Client: My target is a LytR/AlgR family response regulator from Coriobacteriia: MKLSIQTDEDLTETEVLIRCVEVDEHIAAIVATLRIHDRRIVGKHDGTSVMVPAGDVLYFESVDRHTFAYTAGSVLEVTFSISDLAQRLEGSAFVYAAKGCLINLCRVTSLRPYVGGRLLALLDNGEEVVVSRRYAKDIKQCLGV

My starting minibinder is: GNIEIEIRLPIANPEELISQLRMVLNLLFQILKIAKESGSPEEDIEQVKEAKKYVRKLLKEAQ

The two are predicted to dock like this:
């Protein structure tokens, strides 16, 4: 595999060029990831329906059978379960941090060890999320640590 | 591998640049996942990891 990233003054939008012998399921999955970038999350804040880009969500958490999307500025209640969101956001940077938590790896700035084989994930808004032992290895591998 | 991926980024205002770098980082997460699942050579996996590190550096500088 050959991978290059560069800037270009003459472009108005990001270009992704994929050269391959054939388009298989792996190439199709890479292409599908580009479409997830524009995906939106619908939730409620104080009874009002709100729509946010998925990239604005730092993490989803289930509390007492209610699912919440946490953004830098607000908390939204969403109607999907954590498992539904994981399936709908497959191919994105959302991964399980715990059974009831999906974390956006694009918003993680650092990881540090925590007791019992867990991790603390520092988000770019200053919040920390505990990564359970079950998911710690996978998150380290995704982040390349 | 027989796969070549070229990512070309526009020079944009800070807000647009952050959004595009996050898109590229998301793409690199997916590429890394696929490379590991398909048993790609360690050199390919390391190449993707270095690209992710580079994009994270650019994000930090843009923020």
């Amino acid at each position: 595999m050959k991978l290059s990233i560069q800037t270009d003054e003459d472009l108005t939008e990001t270009e992704v060029l994929i050269r391959c012998v054939e388009v298989d399921e792996h190439i199709a999955a890479i292409v599908a990831t580009l479409r997830i970038h524009d995906r939106r999350i619908v939730g409620k804040h104080d009874g009002t329906s709100v729509m946010v880009p998925a990239g604005d969500v730092l993490y989803f958490e289930s509390v007492d059978r209610h699912t919440f999307a946490y953004t830098a500025g607000s908390v939204l209640e969403v109607t999907f379960s954590i498992s539904d969101l994981a399936q709908r956001l497959e191919g994105s940077a959302f991964v399980y941090a715990a059974k009831g938590c999906l974390i956006n790896l694009c918003r993680v700035t650092s990881l540090r060890p925590y007791v019992g084989g867990r991790l603390l994930a520092l988000l770019d808004n200053g919040e920390e999320v505990v990564v359970s032992r079950r998911y710690a290895k996978d998150i380290k591998q995704c982040l390349g640590v | 591998g027989n796969i070549e991926i070229e990512i070309r980024l526009p020079i944009a205002n800070p807000e647009e640049l952050i959004s595009q770098l996050r898109m590229v980082l998301n793409l690199l997460f997916q590429i890394l996942k696929i490379a590991k699942e398909s048993g790609s050579p360690e050199e390919d996996i390391e190449q993707v990891k270095e690209a992710k590190k580079y994009v994270r550096k650019l994000l930090k500088e843009a923020q």

How does it sit?

Consultant: None of these binders has been made or tested; structures and outcomes alike are computed. The binder's strand pairs between two target strands, around target Ser4 and Leu17. Its first helix lies against target Ile30, Leu34 and Cys106, and its second against target Leu3 and Ile5.

Client: Binder Ile3 touches target Ile27, and binder Gln30 touches target Thr33. Is Ile3Val with Gln30Ala favourable?

Consultant: Neutral, by prediction, so the start remains the running best. Both smaller residues keep those contacts.

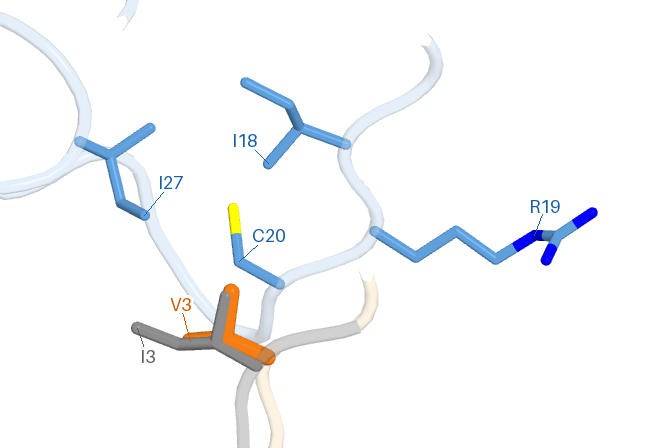
Ile3Val, with the old side chain gray, the new orange, and target residues including Ile18 and Ile27 blue. These views use one predicted model apiece and draw its polar contacts as dashes; only those that persist from model to model count as bonds in the text.

Client: Glu4 meets target Lys2 and Arg19; Gln20 hydrogen-bonds to target Thr14. Would Glu4Met with Gln20Arg help or hurt?

Consultant: Hurt, the predictions say. The mutant cannot be placed reliably, so contacts offer no explanation.

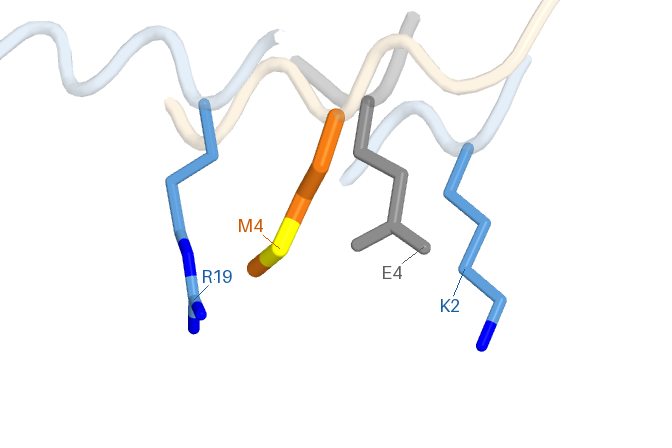
Glu4Met beside target Lys2 and Arg19.

Client: Suppose Ile3Met, Ala12Gly, Ser19Asp and Asn26Ser were introduced. Ile3 touches target Ile27, loop residue Ala12 has no steady partner, Ser19 grazes target His37, and Asn26 meets target Ser92 and Ala93. What happens?

Consultant: Predicted binding improves, making this the running best. Met3 adds target Ile18 and Ile30, and Asp19 hydrogen-bonds to target His37, while Gly12 and Ser26 make only faint contact. Fuller hydrophobic packing and the new bonds may both contribute.

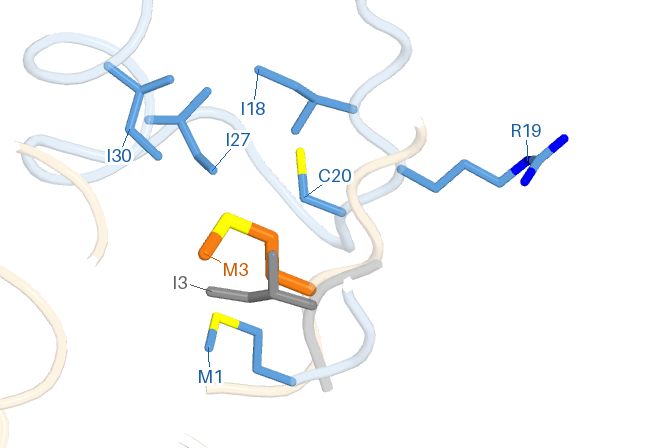
Ile3Met among target Ile18, Ile27 and Ile30.

Client: Gln20 bonds to target Thr14; Arg22 forms a salt bridge with target Asp124, beside target Arg107. Is Gln20Ile with Arg22Gly bad news?

Consultant: Yes, predicted binding is far worse, and no dependable placement emerges. Both polar side chains may be missed, and glycine may loosen the helix.

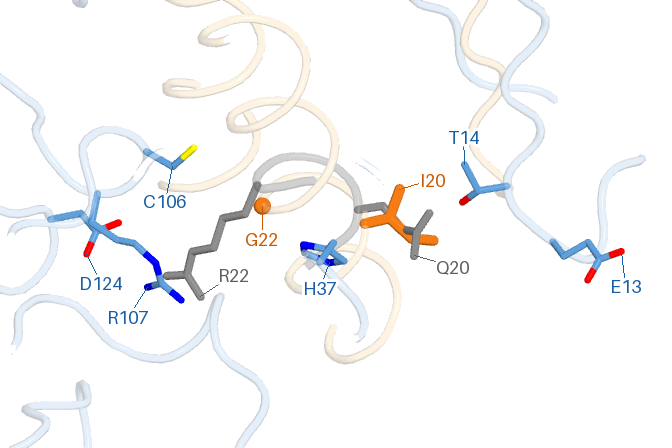
Gln20Ile and Arg22Gly with target Thr14, Arg107 and Asp124.

Client: Does Arg22His with Leu28Trp make a better or worse binder? Arg22 has that bridge, and Leu28 touches target Leu3.

Consultant: A far worse one, as modelled. His22 bonds to target Arg107 but lacks the bridge, and Trp28 meets target Leu143 instead. Lost charge pairing or excess bulk could be responsible.

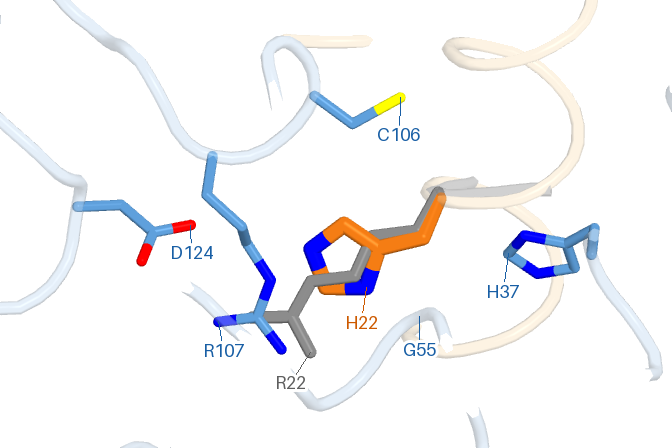
Arg22His near target Arg107 and Asp124.

Client: Arg8 bridges to target Asp8 and Glu15, Asp19 bonds to target His37, Ile34 touches target His26 and Ile30, and Lys36 bonds to target Gln141. Are Arg8Glu, Asp19Pro, Ile34Leu and Lys36Arg favourable together?

Consultant: No, they are predicted to be unfavourable. Leu34 and Arg36 preserve their contacts, so the likelier costs are Glu8 facing two like charges and Pro19 losing the histidine bonds.

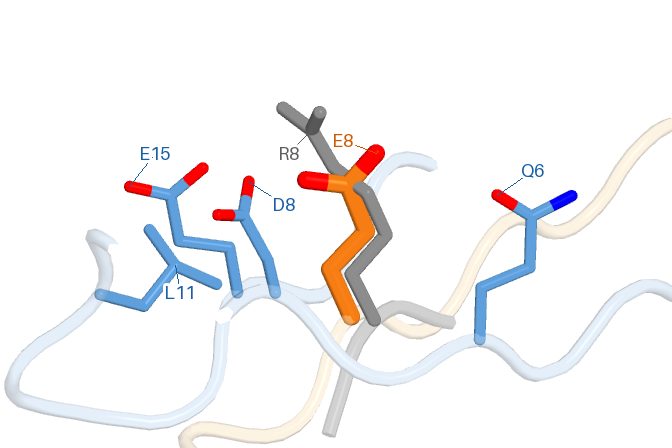
Arg8Glu beside target Asp8 and Glu15.

Client: Met3 sits among three target isoleucines; Lys52 bonds to the backbone of target Cys142. Would Met3Phe with Lys52Ile help or hurt?

Consultant: Help, by prediction, and this becomes the running best. Phe3 contacts target Met1, Cys20, Ile27 and Ile30, while Ile52 only brushes target Leu143. The ring plausibly fills this hydrophobic pocket better, though neither swap is isolated.

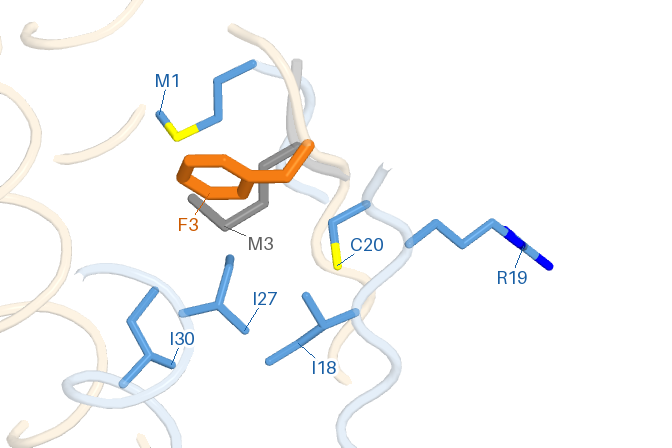
Met3Phe among target Met1, Cys20, Ile27 and Ile30.

Client: Leu9 touches target Ile5 and Thr7; Ile11 lies along target Thr7 to Glu9. Suppose Leu9Ile and Ile11Thr went in?

Consultant: Expect little change in binding; the running best stays. Thr11 packs less, but both keep their backbone bonds, which may matter more.

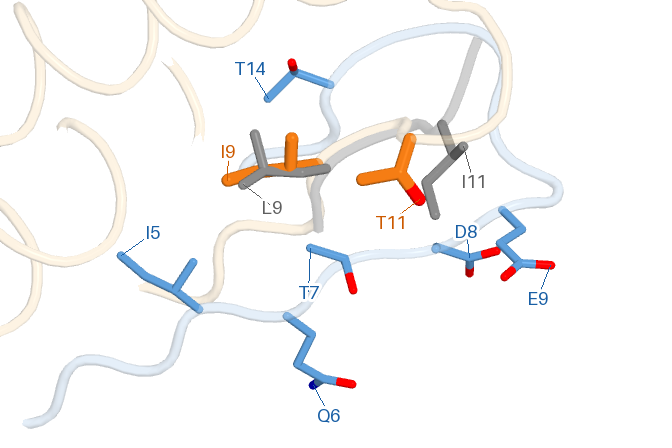
Leu9Ile and Ile11Thr with target Ile5, Thr7 and Glu9.

Client: Pro10 nestles against target Leu11 through Thr14; Ile52 brushes target Leu143. Is Pro10Leu with Ile52Ser bad news?

Consultant: Yes, computed binding falls sharply. Leu10 covers less of that loop, Ser52 has no steady contact, and binder Ile11 loses its backbone bond to target Asp8. Proline's rigidity may hold the strand's end in place.

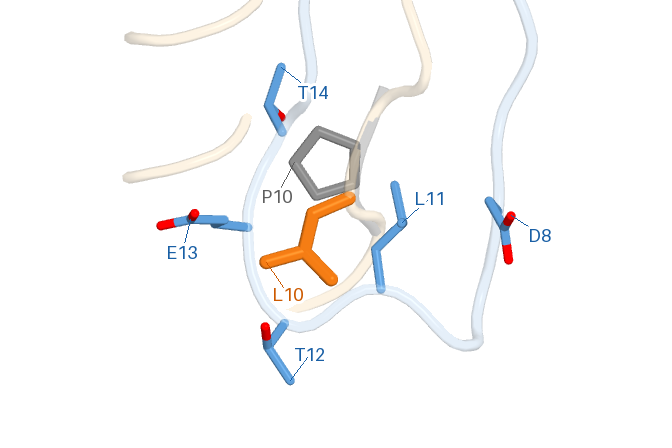
Pro10Leu against target Leu11 through Thr14.

Client: Asp19 bonds to target His37; Leu28 touches target Leu3 and Ile5. Better or worse with Asp19Met and Leu28Phe?

Consultant: Worse, as predicted. Met19 loses the bonds and Phe28 the packing, suggesting that bulk cannot replace polarity or fit here.

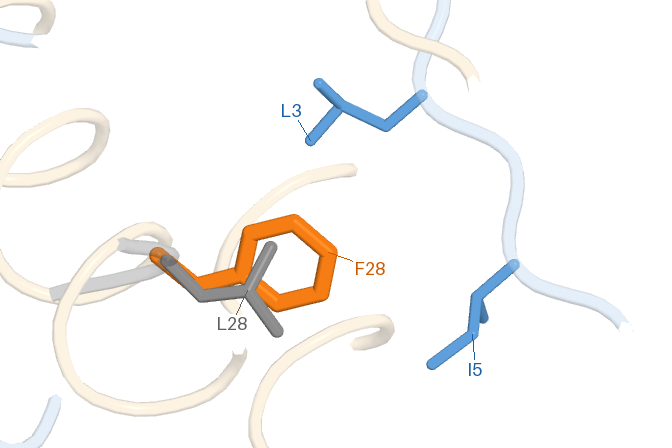
Leu28Phe near target Leu3 and Ile5.

Client: Arg22 and terminal Gln63 both engage target Asp124. Is Arg22Glu with Gln63His favourable?

Consultant: No, the prediction is strongly unfavourable. Glu22 keeps only target Cys106, and His63 touches the aspartate without hydrogen-bonding. Pairing with that acid seems to outweigh relieving repulsion from target Arg107.

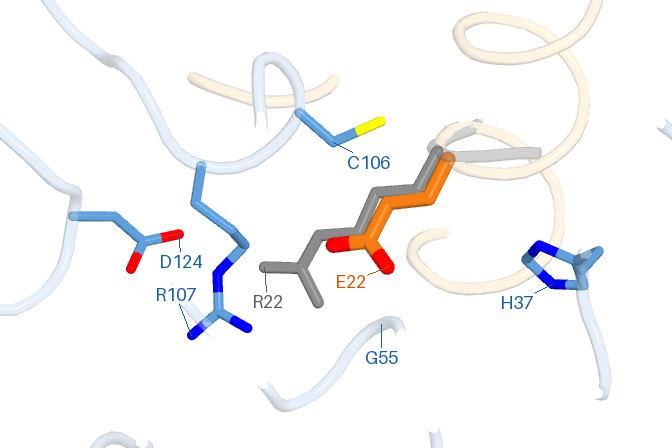
Arg22Glu near target Cys106, Arg107 and Asp124.

Client: Ile34 touches target His26 and Ile30; Gln47 bonds to the backbone of target Leu3. Would Ile34Val with Gln47Met help or hurt?

Consultant: Neither, really, in the predictions, so they are not kept. Val34 holds both contacts, and Met47 lies along target Met1 to Leu3, perhaps offsetting the lost bond.

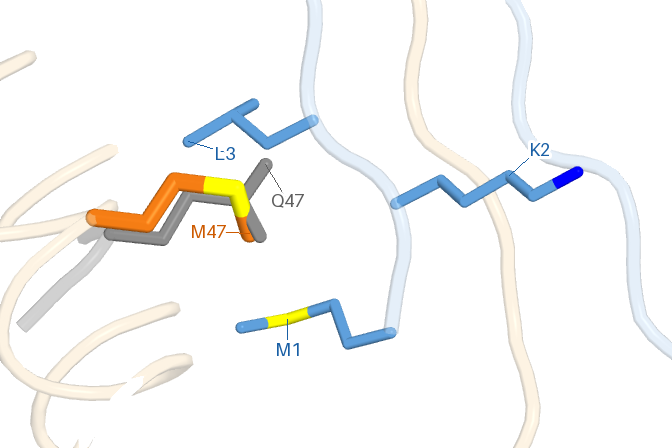
Gln47Met beside target Met1, Lys2 and Leu3.

Client: Asn2 grazes target Cys20; Met23 touches target Thr14, Leu34 and His37; Phe29 meets target Leu105, Cys106 and Leu143; Lys36 bonds to target Gln141. Suppose Asn2Ser, Met23Gln, Phe29Tyr and Lys36Tyr were introduced?

Consultant: Binding is expected to weaken. Ser2 changes little, Tyr36 loses the bond, and Gln23 and Tyr29 bring polar groups against largely hydrophobic surfaces, which may be costly.

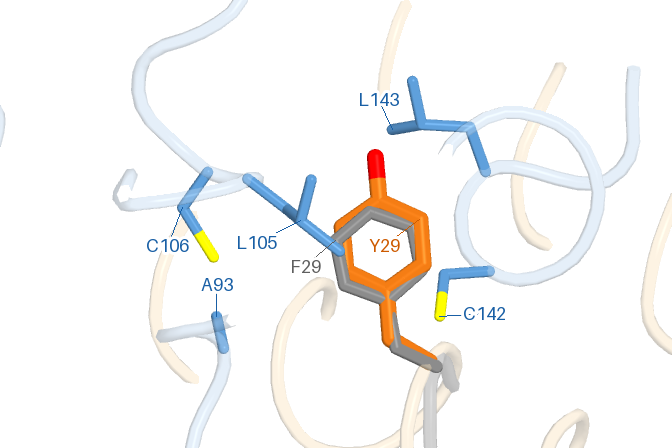
Phe29Tyr among target Leu105, Cys106 and Leu143.

Client: Glu4 now forms a salt bridge with target Arg19, and Ile52 skims target Leu143. Is Glu4Met with Ile52Ala bad news?

Consultant: Yes, modelled binding drops. Met4 keeps the backbone pairing without the bridge, Ala52 loses contact, and binder Arg56 loses its bonds to the target backbone. Any of these could matter.

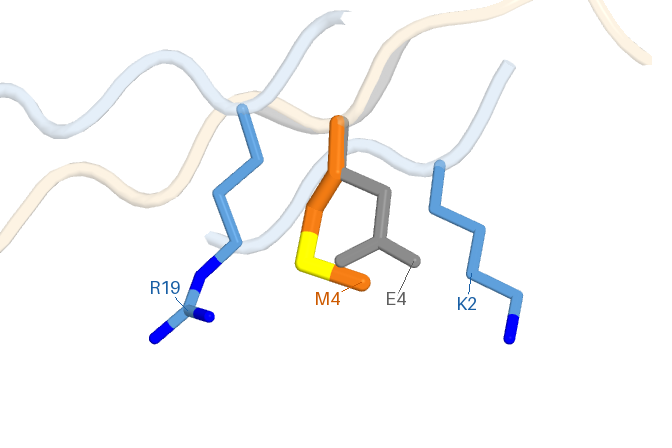
Glu4Met with target Lys2 and Arg19.

Client: Arg8 pairs with its two target acids, Ser26 grazes target Thr33, and Leu28 and Phe29 rest on their hydrophobic patches. Better or worse with Arg8Asn, Ser26Lys, Leu28Ile and Phe29Ile?

Consultant: Far worse, by prediction. Lys26 rests on target Thr33, but Asn8 loses both bridges, and Ile28 and Ile29 largely disengage. The losses probably add up.

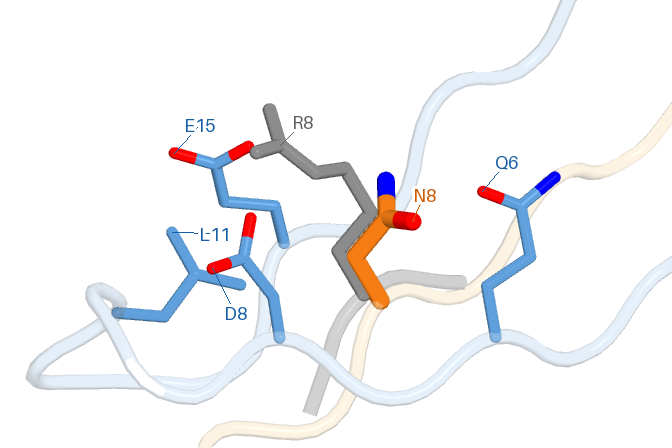
Arg8Asn beside target Asp8 and Glu15.

Client: Arg22 bridges to target Asp124; Arg56 bonds to the backbone of target Val108 and Thr109. Is Arg22Gly with Arg56Leu favourable?

Consultant: No, expected binding is much weaker. Both sets of bonds vanish, probably freeing an anchor on each helix.

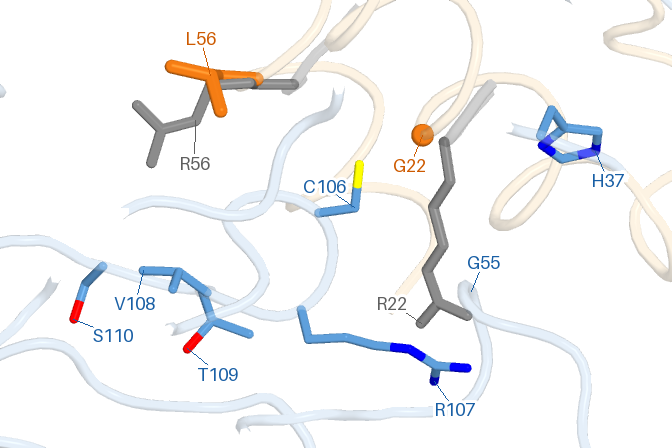
Arg22Gly and Arg56Leu near target Arg107, Val108 and Thr109.

Client: Leu9 touches target Ile5 and Thr7; Met23 touches target Thr14, Leu34 and His37. Would Leu9Ile with Met23Leu help or hurt?

Consultant: Help, the predictions say, giving a new running best. Ile9 keeps its contacts, Leu23 retains target Leu34 and His37, and binder Ser38 gains a bond to target His26. Leu9Ile appeared earlier in a neutral mutant, which hints at Met23Leu, though the contacts don't clearly explain the gain.

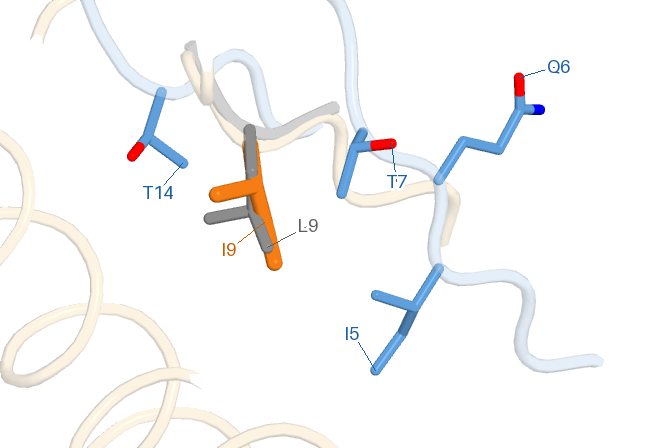
Leu9Ile beside target Ile5 and Thr7.

Client: Which design is best overall?

Consultant: That one, predicted to bind far better than the start. It carries Ile3Phe, Leu9Ile, Ala12Gly, Ser19Asp, Met23Leu, Asn26Ser and Lys52Ile: GNFEIEIRIPIGNPEELIDQLRLVLSLLFQILKIAKESGSPEEDIEQVKEAIKYVRKLLKEAQ

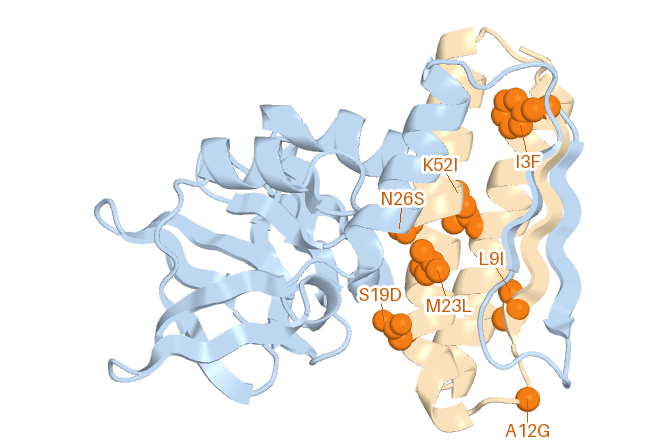
The final complex, with the target pale blue, the binder pale orange, and side chains changed from the start as orange spheres.

Client: What does this target want from a binder?

Consultant: The predictions favour a strand paired on both edges, with a large hydrophobic residue at binder position 3, arginine at 8 facing target Asp8 and Glu15, and proline at 10. On the first helix they favour Asp19 for target His37, Gln20 for target Thr14, Arg22 for target Asp124, and nonpolar packing from Leu23, Leu28 and Phe29. Binder positions 11, 30, 34 and 47 look more tolerant.

They disfavour removing the charge of binder Glu4, Arg8 or especially Arg22, replacing Pro10, or putting an aromatic ring at 28. Because every mutant combines swaps, each single-position preference remains an inference.